# Reading an antibody interface on a NAC domain

An arginine on a loop marks this site on a NAC domain-containing protein from flowering plants. The site also includes a run of threonines, two phenylalanines and several acidic residues. The binder is an antibody Fv.

Target sequence: MEGLPPGFRFFPTEEELVSFYLRNKLEATREALLGQIQRVISVLDIYEFDPWDLPQFAADLCHADPEQWFFFIPMQDSEYHGGRPRRLTTTGYWKATGSPGFVYSSNRIIGLKRTMVFYTGRTPNGMKTEWKMNEYKAIEGAASSPQEIPVAPRHEFSVCRVYKKTKTLRSFDRRPM

Starting Fv: VH: EVKLHQSGAELVNPGASVKISCKAPGYDLTVSKVEWVKQRPGHGLEWIGEILIFANLINYNEKFKDKATFTADTSSNTAYMQLSSLTSDDSAVYYCAKAKVFYWGQGTTVTVSS VL: DIELTQSPSSMYASLGERVTITCKASQDIRGALNWFQQKPGKSPKTLIYHADYLDDGVPSRFSGSGSGQDYSLIISSLEFEDMGIYYCLQFYKKPFTFGGGTKLELK

Predicted complex (target, then binder):
Amino acid sequence: MEGLPPGFRFFPTEEELVSFYLRNKLEATREALLGQIQRVISVLDIYEFDPWDLPQFAADLCHADPEQWFFFIPMQDSEYHGGRPRRLTTTGYWKATGSPGFVYSSNRIIGLKRTMVFYTGRTPNGMKTEWKMNEYKAIEGAASSPQEIPVAPRHEFSVCRVYKKTKTLRSFDRRPM
Amino acid sequence: EVKLHQSGAELVNPGASVKISCKAPGYDLTVSKVEWVKQRPGHGLEWIGEILIFANLINYNEKFKDKATFTADTSSNTAYMQLSSLTSDDSAVYYCAKAKVFYWGQGTTVTVSS
Amino acid sequence: DIELTQSPSSMYASLGERVTITCKASQDIRGALNWFQQKPGKSPKTLIYHADYLDDGVPSRFSGSGSGQDYSLIISSLEFEDMGIYYCLQFYKKPFTFGGGTKLELK
Repeated sequence: MEGLPPGFRFFPTEEELVSFYLRNKLEATREALLGQIQRVISVLDIYEFDPWDLPQFAADLCHADPEQWFFFIPMQDSEYHGGRPRRLTTTGYWKATGSPGFVYSSNRIIGLKRTMVFYTGRTPNGMKTEWKMNEYKAIEGAASSPQEIPVAPRHEFSVCRVYKKTKTLRSFDRRPM
Repeated sequence: EVKLHQSGAELVNPGASVKISCKAPGYDLTVSKVEWVKQRPGHGLEWIGEILIFANLINYNEKFKDKATFTADTSSNTAYMQLSSLTSDDSAVYYCAKAKVFYWGQGTTVTVSS
Repeated sequence: DIELTQSPSSMYASLGERVTITCKASQDIRGALNWFQQKPGKSPKTLIYHADYLDDGVPSRFSGSGSGQDYSLIISSLEFEDMGIYYCLQFYKKPFTFGGGTKLELK
């Protein structure tokens, strides 16, 4: 029965996700503030689960959201030594689509974004599902251009939005066709 | 590298209980599953069950549901397995593991005296 | 419960020999299988995860293959340090289950 009041939804912008939520998580800010943040974004090693199991682990204030779920993802051990994240679950894998995007604040780059699609089965021959994720990493400071971005972003945590793309129109935030 | 540290060996009487601890310095055990495994000579390896600490979500192997109890202390980042009503069949090495039984603890030997 | 049948239960092999250990599941486990090596008195060590991904720091002579119900661990050229017991584990469905093990000894 716990959740946001009717008519309210945790729906941050990408800038807010990186500049406030992720930044405060990375800086290990005041315990009370972190407690409030983790009521809308839970901490979870999401790769231990298939995506359809993730909604049950969403944070208290967002548990009932039918469309999107937010997590802080701790760095995988493979990433600690500069390796690639493996992003494997029990039945499938997350695959990045396209080039990394950027997250901006006041025309400065503050973070990196990757969009992932979940496939069941084994790479490279898995079957594409409707499950998607945007993963965000913060850079140290901010950059005026892509060439100024530090070699490595902050890896201690990333933040993600997991969602399911449907073939039907979603709520009023989608165009009717 | 994730390193799992378990409590030391136990020598116990039949009918007693024992509580085994599992820690992962530098990693938050509460946000991933902790698995427990039994190894007895001649019986191979058996998965006892798992706990996702922050959600208090516990799955026991049916064989062990009346033998093992999983608990945790989030303030000390420690997972526990208690074994009750010990018999000679419970003499074994017990492991904690993480990430779908990928990272292993060093093991805790439990010896139930005859 | 999903049963894993490992073969052989034990074997002798010579240095430099190609060694193959198999693990057959009682049903499709969709590649959710790990391989471990255990030395006497030590805890198991992960070699292969998700059927064919080599763990960091494991020598490249180790490899995994398979799908569905049939999986293999391959050592392309046996080294002295490869002696021990090898286990498979499925994590597709609970309870997670292990194979019976394969003891690998030097000829």

Every structure and binding outcome here is computed, so each is a plausible estimate and none is a measurement. Numbering runs sequentially along each chain. Antibody residues are marked heavy or light, and all others belong to the target. Each mutant is compared with the parent sequence, the best design so far.

## The target's loops and acidic residues

What is the binding consequence of phenylalanine in place of light Tyr53?

Prediction: Binding is essentially unaltered, and the edit is not kept. This CDR-L2 ring still rests against target Leu88 and now also meets Thr123, so its hydroxyl seems dispensable.

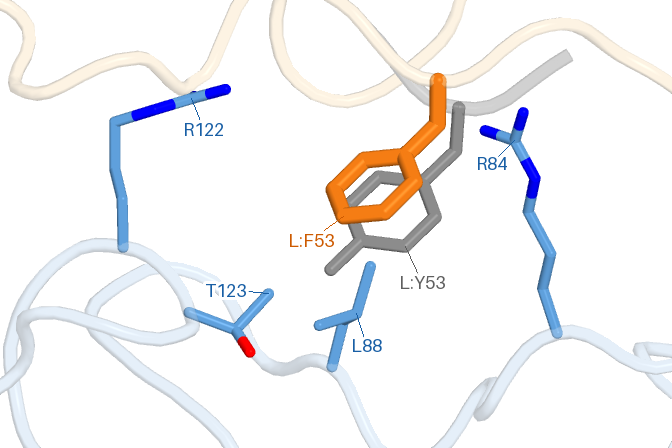
Phenylalanine (orange) in place of light Tyr53 (gray), with target Leu88, Arg122 and Thr123 (blue). The close-ups each come from a single predicted structure, whose polar contacts are dashed; only those that persist from model to model count as bonds in the text.

Which way does affinity shift with arginine in place of heavy Tyr103 and tryptophan in place of light Tyr92?

Prediction: Upward; affinity likely rises, and this mutant becomes the parent sequence. In CDR-H3, packing against target Asp77 gives way to a salt bridge. In CDR-L3, the larger ring covers Thr90 as well as Thr91. Heavy Tyr27 also gains contacts with Asp45 and Pro74. Either edit could be responsible.

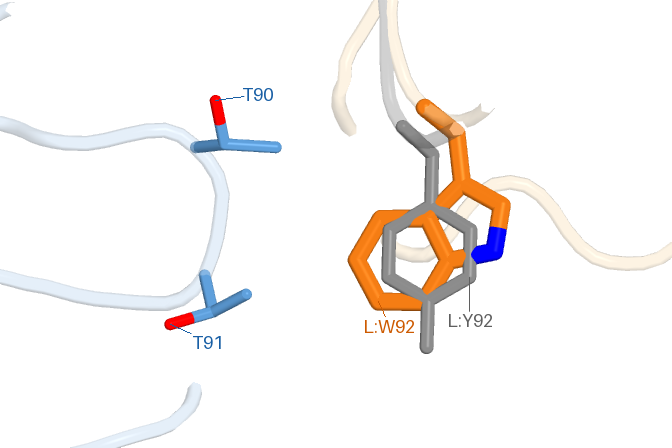
Tryptophan in place of light Tyr92, with target Thr90 and Thr91.

Do leucines in place of heavy Ser32 and light Ala32 bring about stronger binding than the parent sequence's?

Prediction: No, binding weakens, and both edits are dropped. The CDR-H1 serine's hydrogen bond to target Glu48 is exchanged for a glancing contact with Phe49. In CDR-L1, where alanine only grazed Thr90, leucine presses against Thr91 and Gly121. The antibody shifts on the target, suggesting that the added bulk fits poorly.

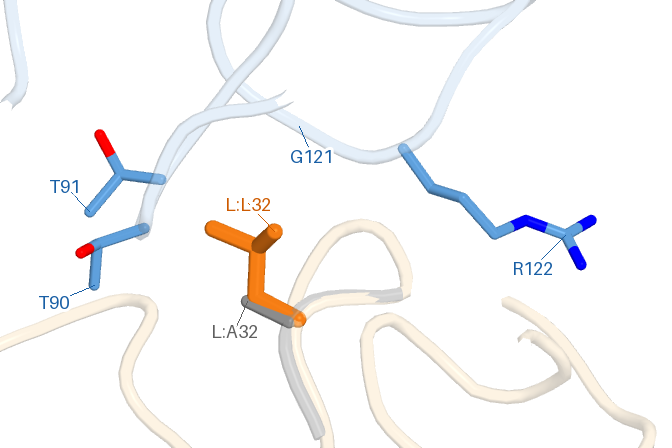
Leucine in place of light Ala32, with target Thr90, Thr91 and Gly121 and the old binder laid onto the new pose.

## Around light CDR-L2 and CDR-L3

Does glutamate in place of light Asp56 weaken or strengthen binding?

Prediction: Neither; it holds steady, and the parent sequence stays. Aspartate brushes target Ser78, and the longer acid merely adds a faint contact with His81.

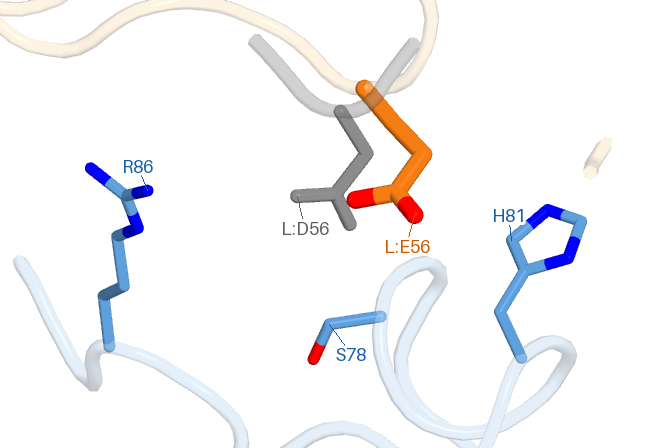
Glutamate in place of light Asp56, with target Ser78, His81 and Arg86.

What does leucine in place of light Asp55 mean for binding?

Prediction: Binding is about the same, and the edit is set aside. Neither side chain touches the target consistently. Light Tyr49 loses its hydrogen bond to Arg86, and heavy Val31 its contact with Leu44, at no evident cost.

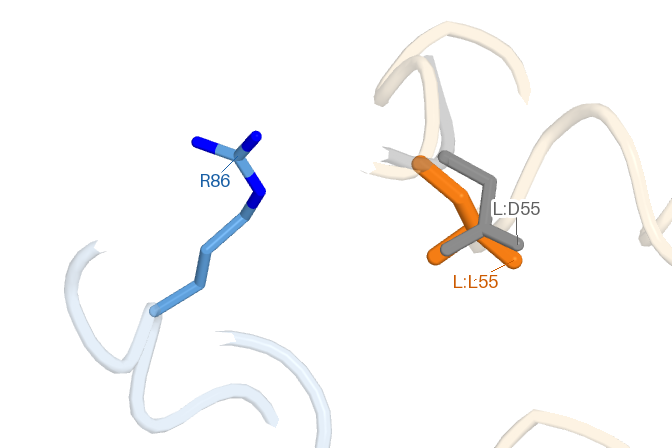
Leucine in place of light Asp55, with target Arg86.

In which direction does glycine in place of light Phe91 move affinity?

Prediction: Downward; affinity likely drops, so phenylalanine stays. Its ring lies against target Thr90, which glycine hardly reaches. Hydrogen bonds from light Tyr49 to Arg86 and from light His50 to the Thr90 backbone also disappear, so the ring may support its neighbours too.

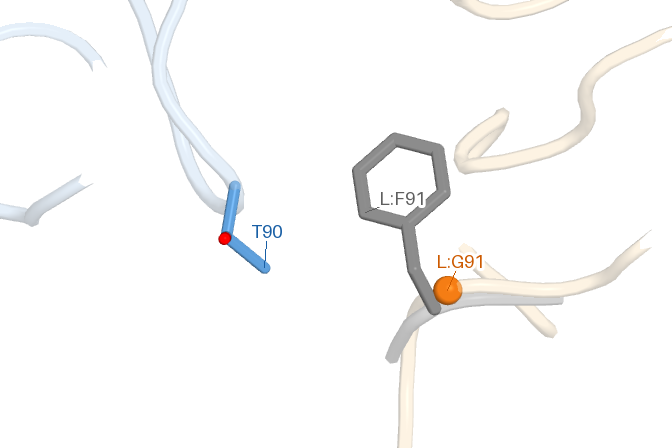
Glycine in place of light Phe91, with target Thr90.

Do glutamines in place of heavy Tyr27 and light His50 give stronger binding than the parent sequence's?

Prediction: No, binding weakens greatly, and neither edit is kept. In the parent sequence, the tyrosine hydrogen-bonds to target Asp45 and lies against Pro74, while the histidine bonds to Arg122 and the backbone of Thr89 and Thr90. The mutant cannot be placed reliably on the target, so losing these contacts is only a possible cause.

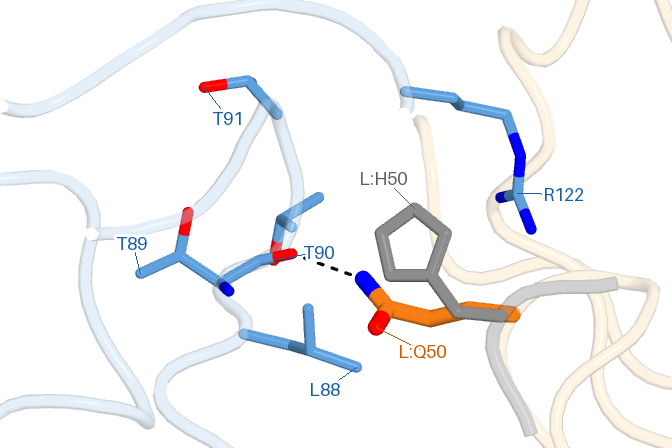
Glutamine in place of light His50, with target Thr89, Thr90 and Arg122.

## The threonine loop and the Val43 to Glu48 stretch

Does lysine in place of light Ala32 weaken or strengthen binding?

Prediction: It weakens binding, so alanine stays. Lysine turns a marginal contact into packing against target Thr90 and Thr91 and a hydrogen bond to the Thr90 backbone. However, light His50 loses its own bond to that backbone, and light Trp92 leaves Thr90. The long side chain appears to displace better partners.

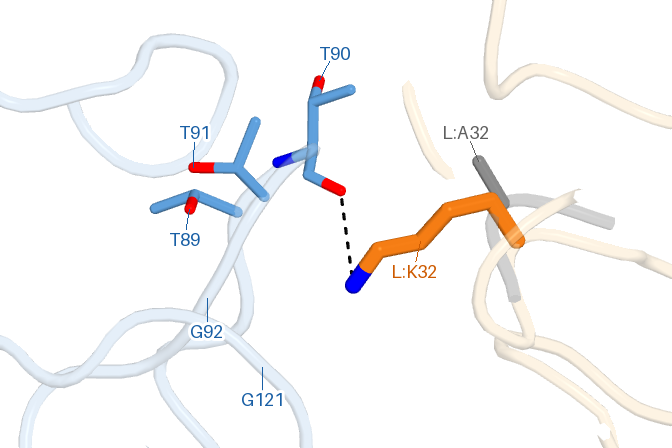
Lysine in place of light Ala32, with target Thr90, Thr91 and Gly121.

What is the binding consequence of serine in place of heavy Val31 and tyrosine in place of light Trp92?

Prediction: Binding is effectively unaltered, and the parent sequence stands. Serine keeps valine's contacts with target Val43 and Leu44 and its backbone-to-backbone hydrogen bond with Asp45. Tyrosine loses Thr91 and only skims Thr90. This hints that heavy Arg103 mattered more in the earlier pair, though the serine edit clouds the comparison.

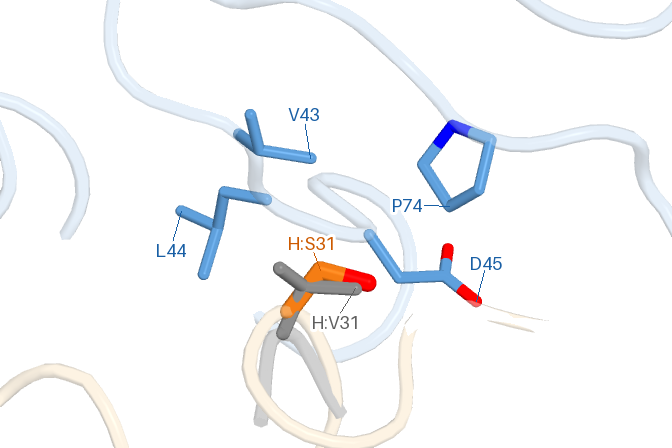
Serine in place of heavy Val31, with target Val43, Leu44 and Asp45.

Which way does serine in place of heavy Ala99 shift affinity?

Prediction: Upward; affinity likely rises, making this the parent sequence. Serine touches target Glu48 less than alanine did, but neighbouring heavy Lys100 gains hydrogen bonds with Glu48 and the Tyr47 backbone, plus packing against Thr89. CDR-H1 meanwhile gives up hydrogen bonds to Asp45 and Glu48. The benefit may be indirect, from CDR-H3 settling differently.

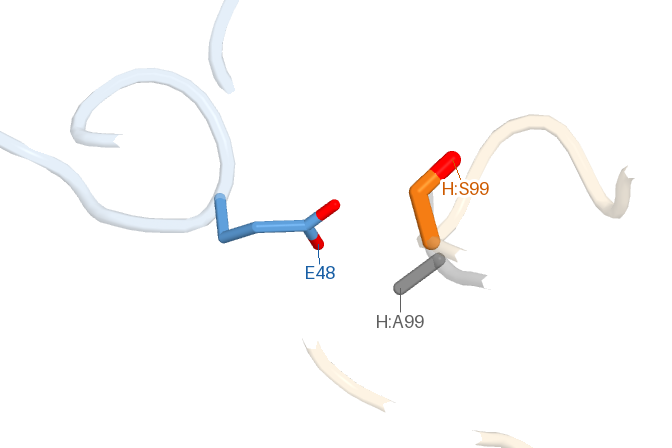
Serine in place of heavy Ala99, with target Glu48.

Do valine in place of heavy Ser32 and glycine in place of light Asp56 bring about stronger binding?

Prediction: No, binding weakens, and both are discarded. Valine sets a nonpolar group against target Asp45, where serine lightly touched Asp45 and Glu48. Glycine gives up the aspartate's packing against Ser78. The salt bridge between heavy Arg103 and Asp77 also breaks, which may contribute.

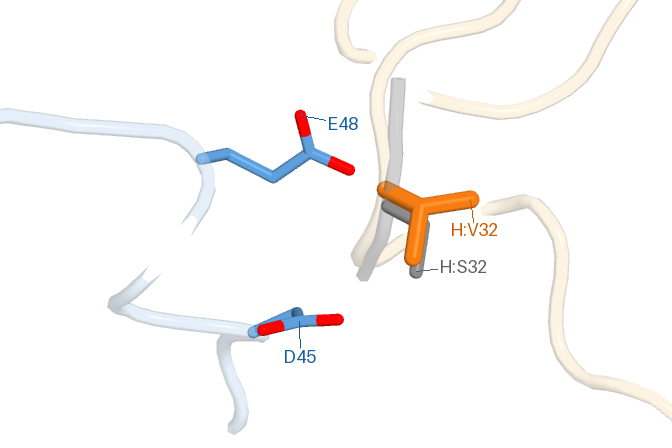
Valine in place of heavy Ser32, with target Asp45 and Glu48.

## Target Arg122 and the heavy-chain loops

Do isoleucine in place of light Gly31 and leucine in place of light Ala51 weaken or strengthen binding?

Prediction: They weaken it and are left behind. Isoleucine contacts target Arg122 more fully than glycine did, while leucine, like alanine, scarcely reaches it. Light Tyr53 also gains contact there, so the contacts do not explain the decline.

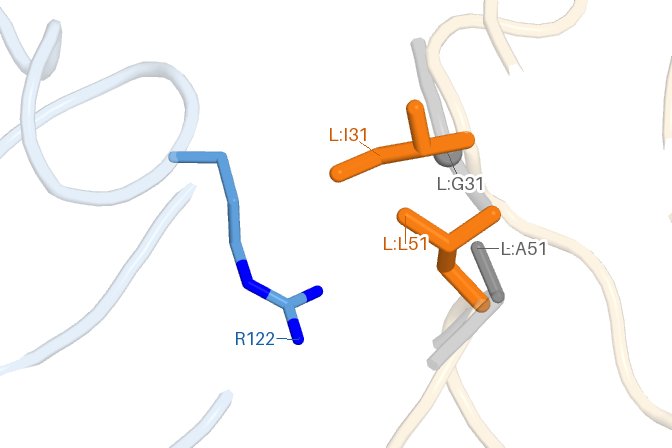
Isoleucine in place of light Gly31 and leucine in place of light Ala51, with target Arg122.

What does isoleucine in place of heavy Val31 do to binding?

Prediction: Binding is much the same, and valine stays. Isoleucine preserves the contacts with target Val43, Leu44 and Asp45 and adds Pro74. With serine also tolerated, the backbone hydrogen bond may matter more than the side chain.

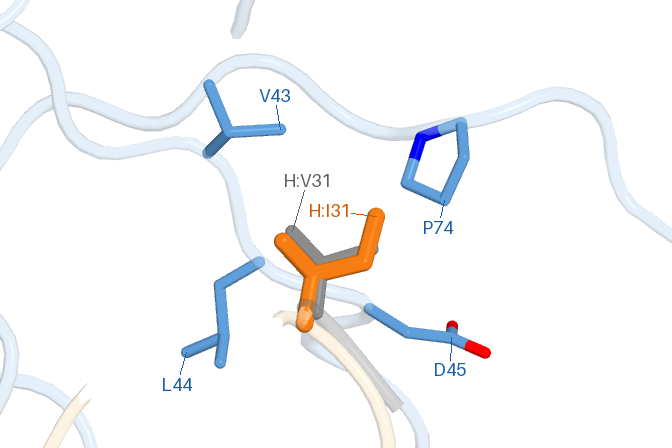
Isoleucine in place of heavy Val31, with target Val43, Leu44, Asp45 and Pro74.

Where does affinity go with tyrosine in place of light Ala32 and lysine in place of light Asp52?

Prediction: Downward; affinity likely drops sharply, and the parent sequence remains. No dependable model of the complex emerges. Lysine presumably replaces the aspartate's salt bridge to target Arg122 with repulsion, and tyrosine may crowd the space beside Thr90, but their effects cannot be separated.

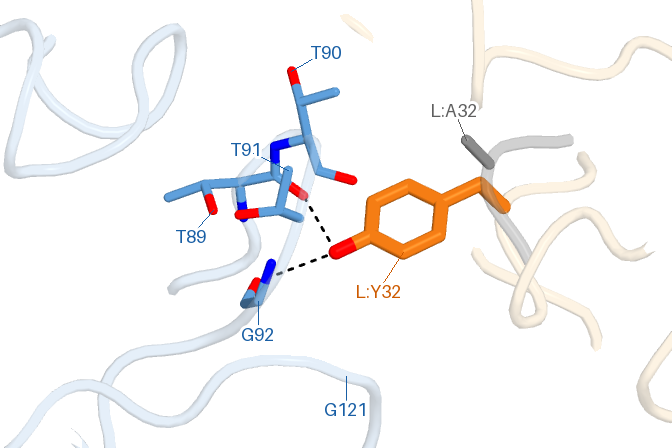
Tyrosine in place of light Ala32, with target Thr90, Thr91 and Gly121.

Do lysine in place of heavy Phe54 and arginine in place of heavy Lys100 give stronger binding than the parent sequence's?

Prediction: Yes, much stronger binding results, and both edits are kept. In CDR-H2, lysine trades ring packing against target Ser42 and Phe57 for a hydrogen bond to the Val43 backbone. In CDR-H3, arginine keeps the bonds to the Tyr47 and Leu88 backbones and forms a salt bridge with Glu48. Its broad guanidinium group can serve several partners at once, though neither edit is tested alone.

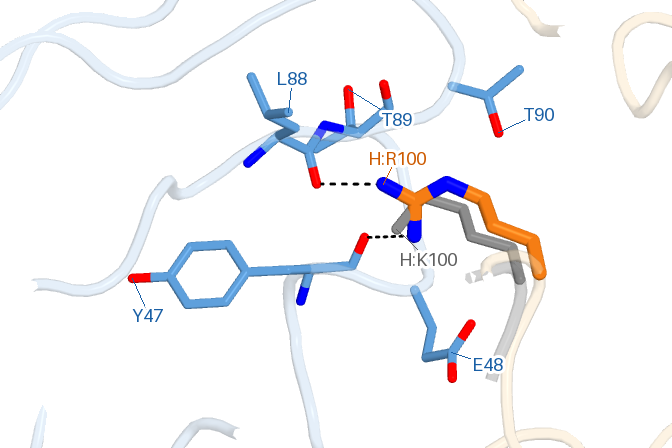
Arginine in place of heavy Lys100, with target Tyr47, Glu48, Leu88 and Thr89.

## The whole interface

That last mutant is the best overall, predicted to bind far better than the starting Fv. It carries heavy Lys54, heavy Ser99, heavy Arg100, heavy Arg103 and light Trp92.

Final Fv: VH: EVKLHQSGAELVNPGASVKISCKAPGYDLTVSKVEWVKQRPGHGLEWIGEILIKANLINYNEKFKDKATFTADTSSNTAYMQLSSLTSDDSAVYYCAKSRVFRWGQGTTVTVSS VL: DIELTQSPSSMYASLGERVTITCKASQDIRGALNWFQQKPGKSPKTLIYHADYLDDGVPSRFSGSGSGQDYSLIISSLEFEDMGIYYCLQFWKKPFTFGGGTKLELK

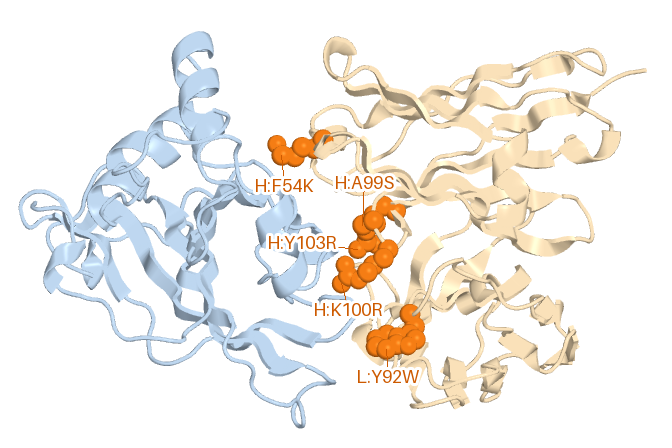
The final complex, with the target pale blue, the antibody pale orange and side chains that differ from the start as orange spheres.

The predictions favor a positively charged CDR-H3, with heavy Arg100 facing target Glu48, heavy Lys98 and heavy Arg103 facing Asp77, and a small polar serine at heavy position 99. Heavy Leu52 and heavy Leu57 cover the nonpolar patch around Phe57, while heavy position 54 accepts lysine and heavy position 31 supplies a backbone bond to Asp45.

On the light chain, they favor an aromatic light Phe91 against Thr90, a ring at light position 53 against Leu88, and retaining light His50 and the acidic light Asp52 beside Arg122. They argue against enlarging light Ala32 or removing the ring of light Phe91. Less certainly, because the evidence comes from paired edits, they also discourage replacing heavy Tyr27 or adding nonpolar bulk at heavy Ser32, light Gly31 and light Ala51.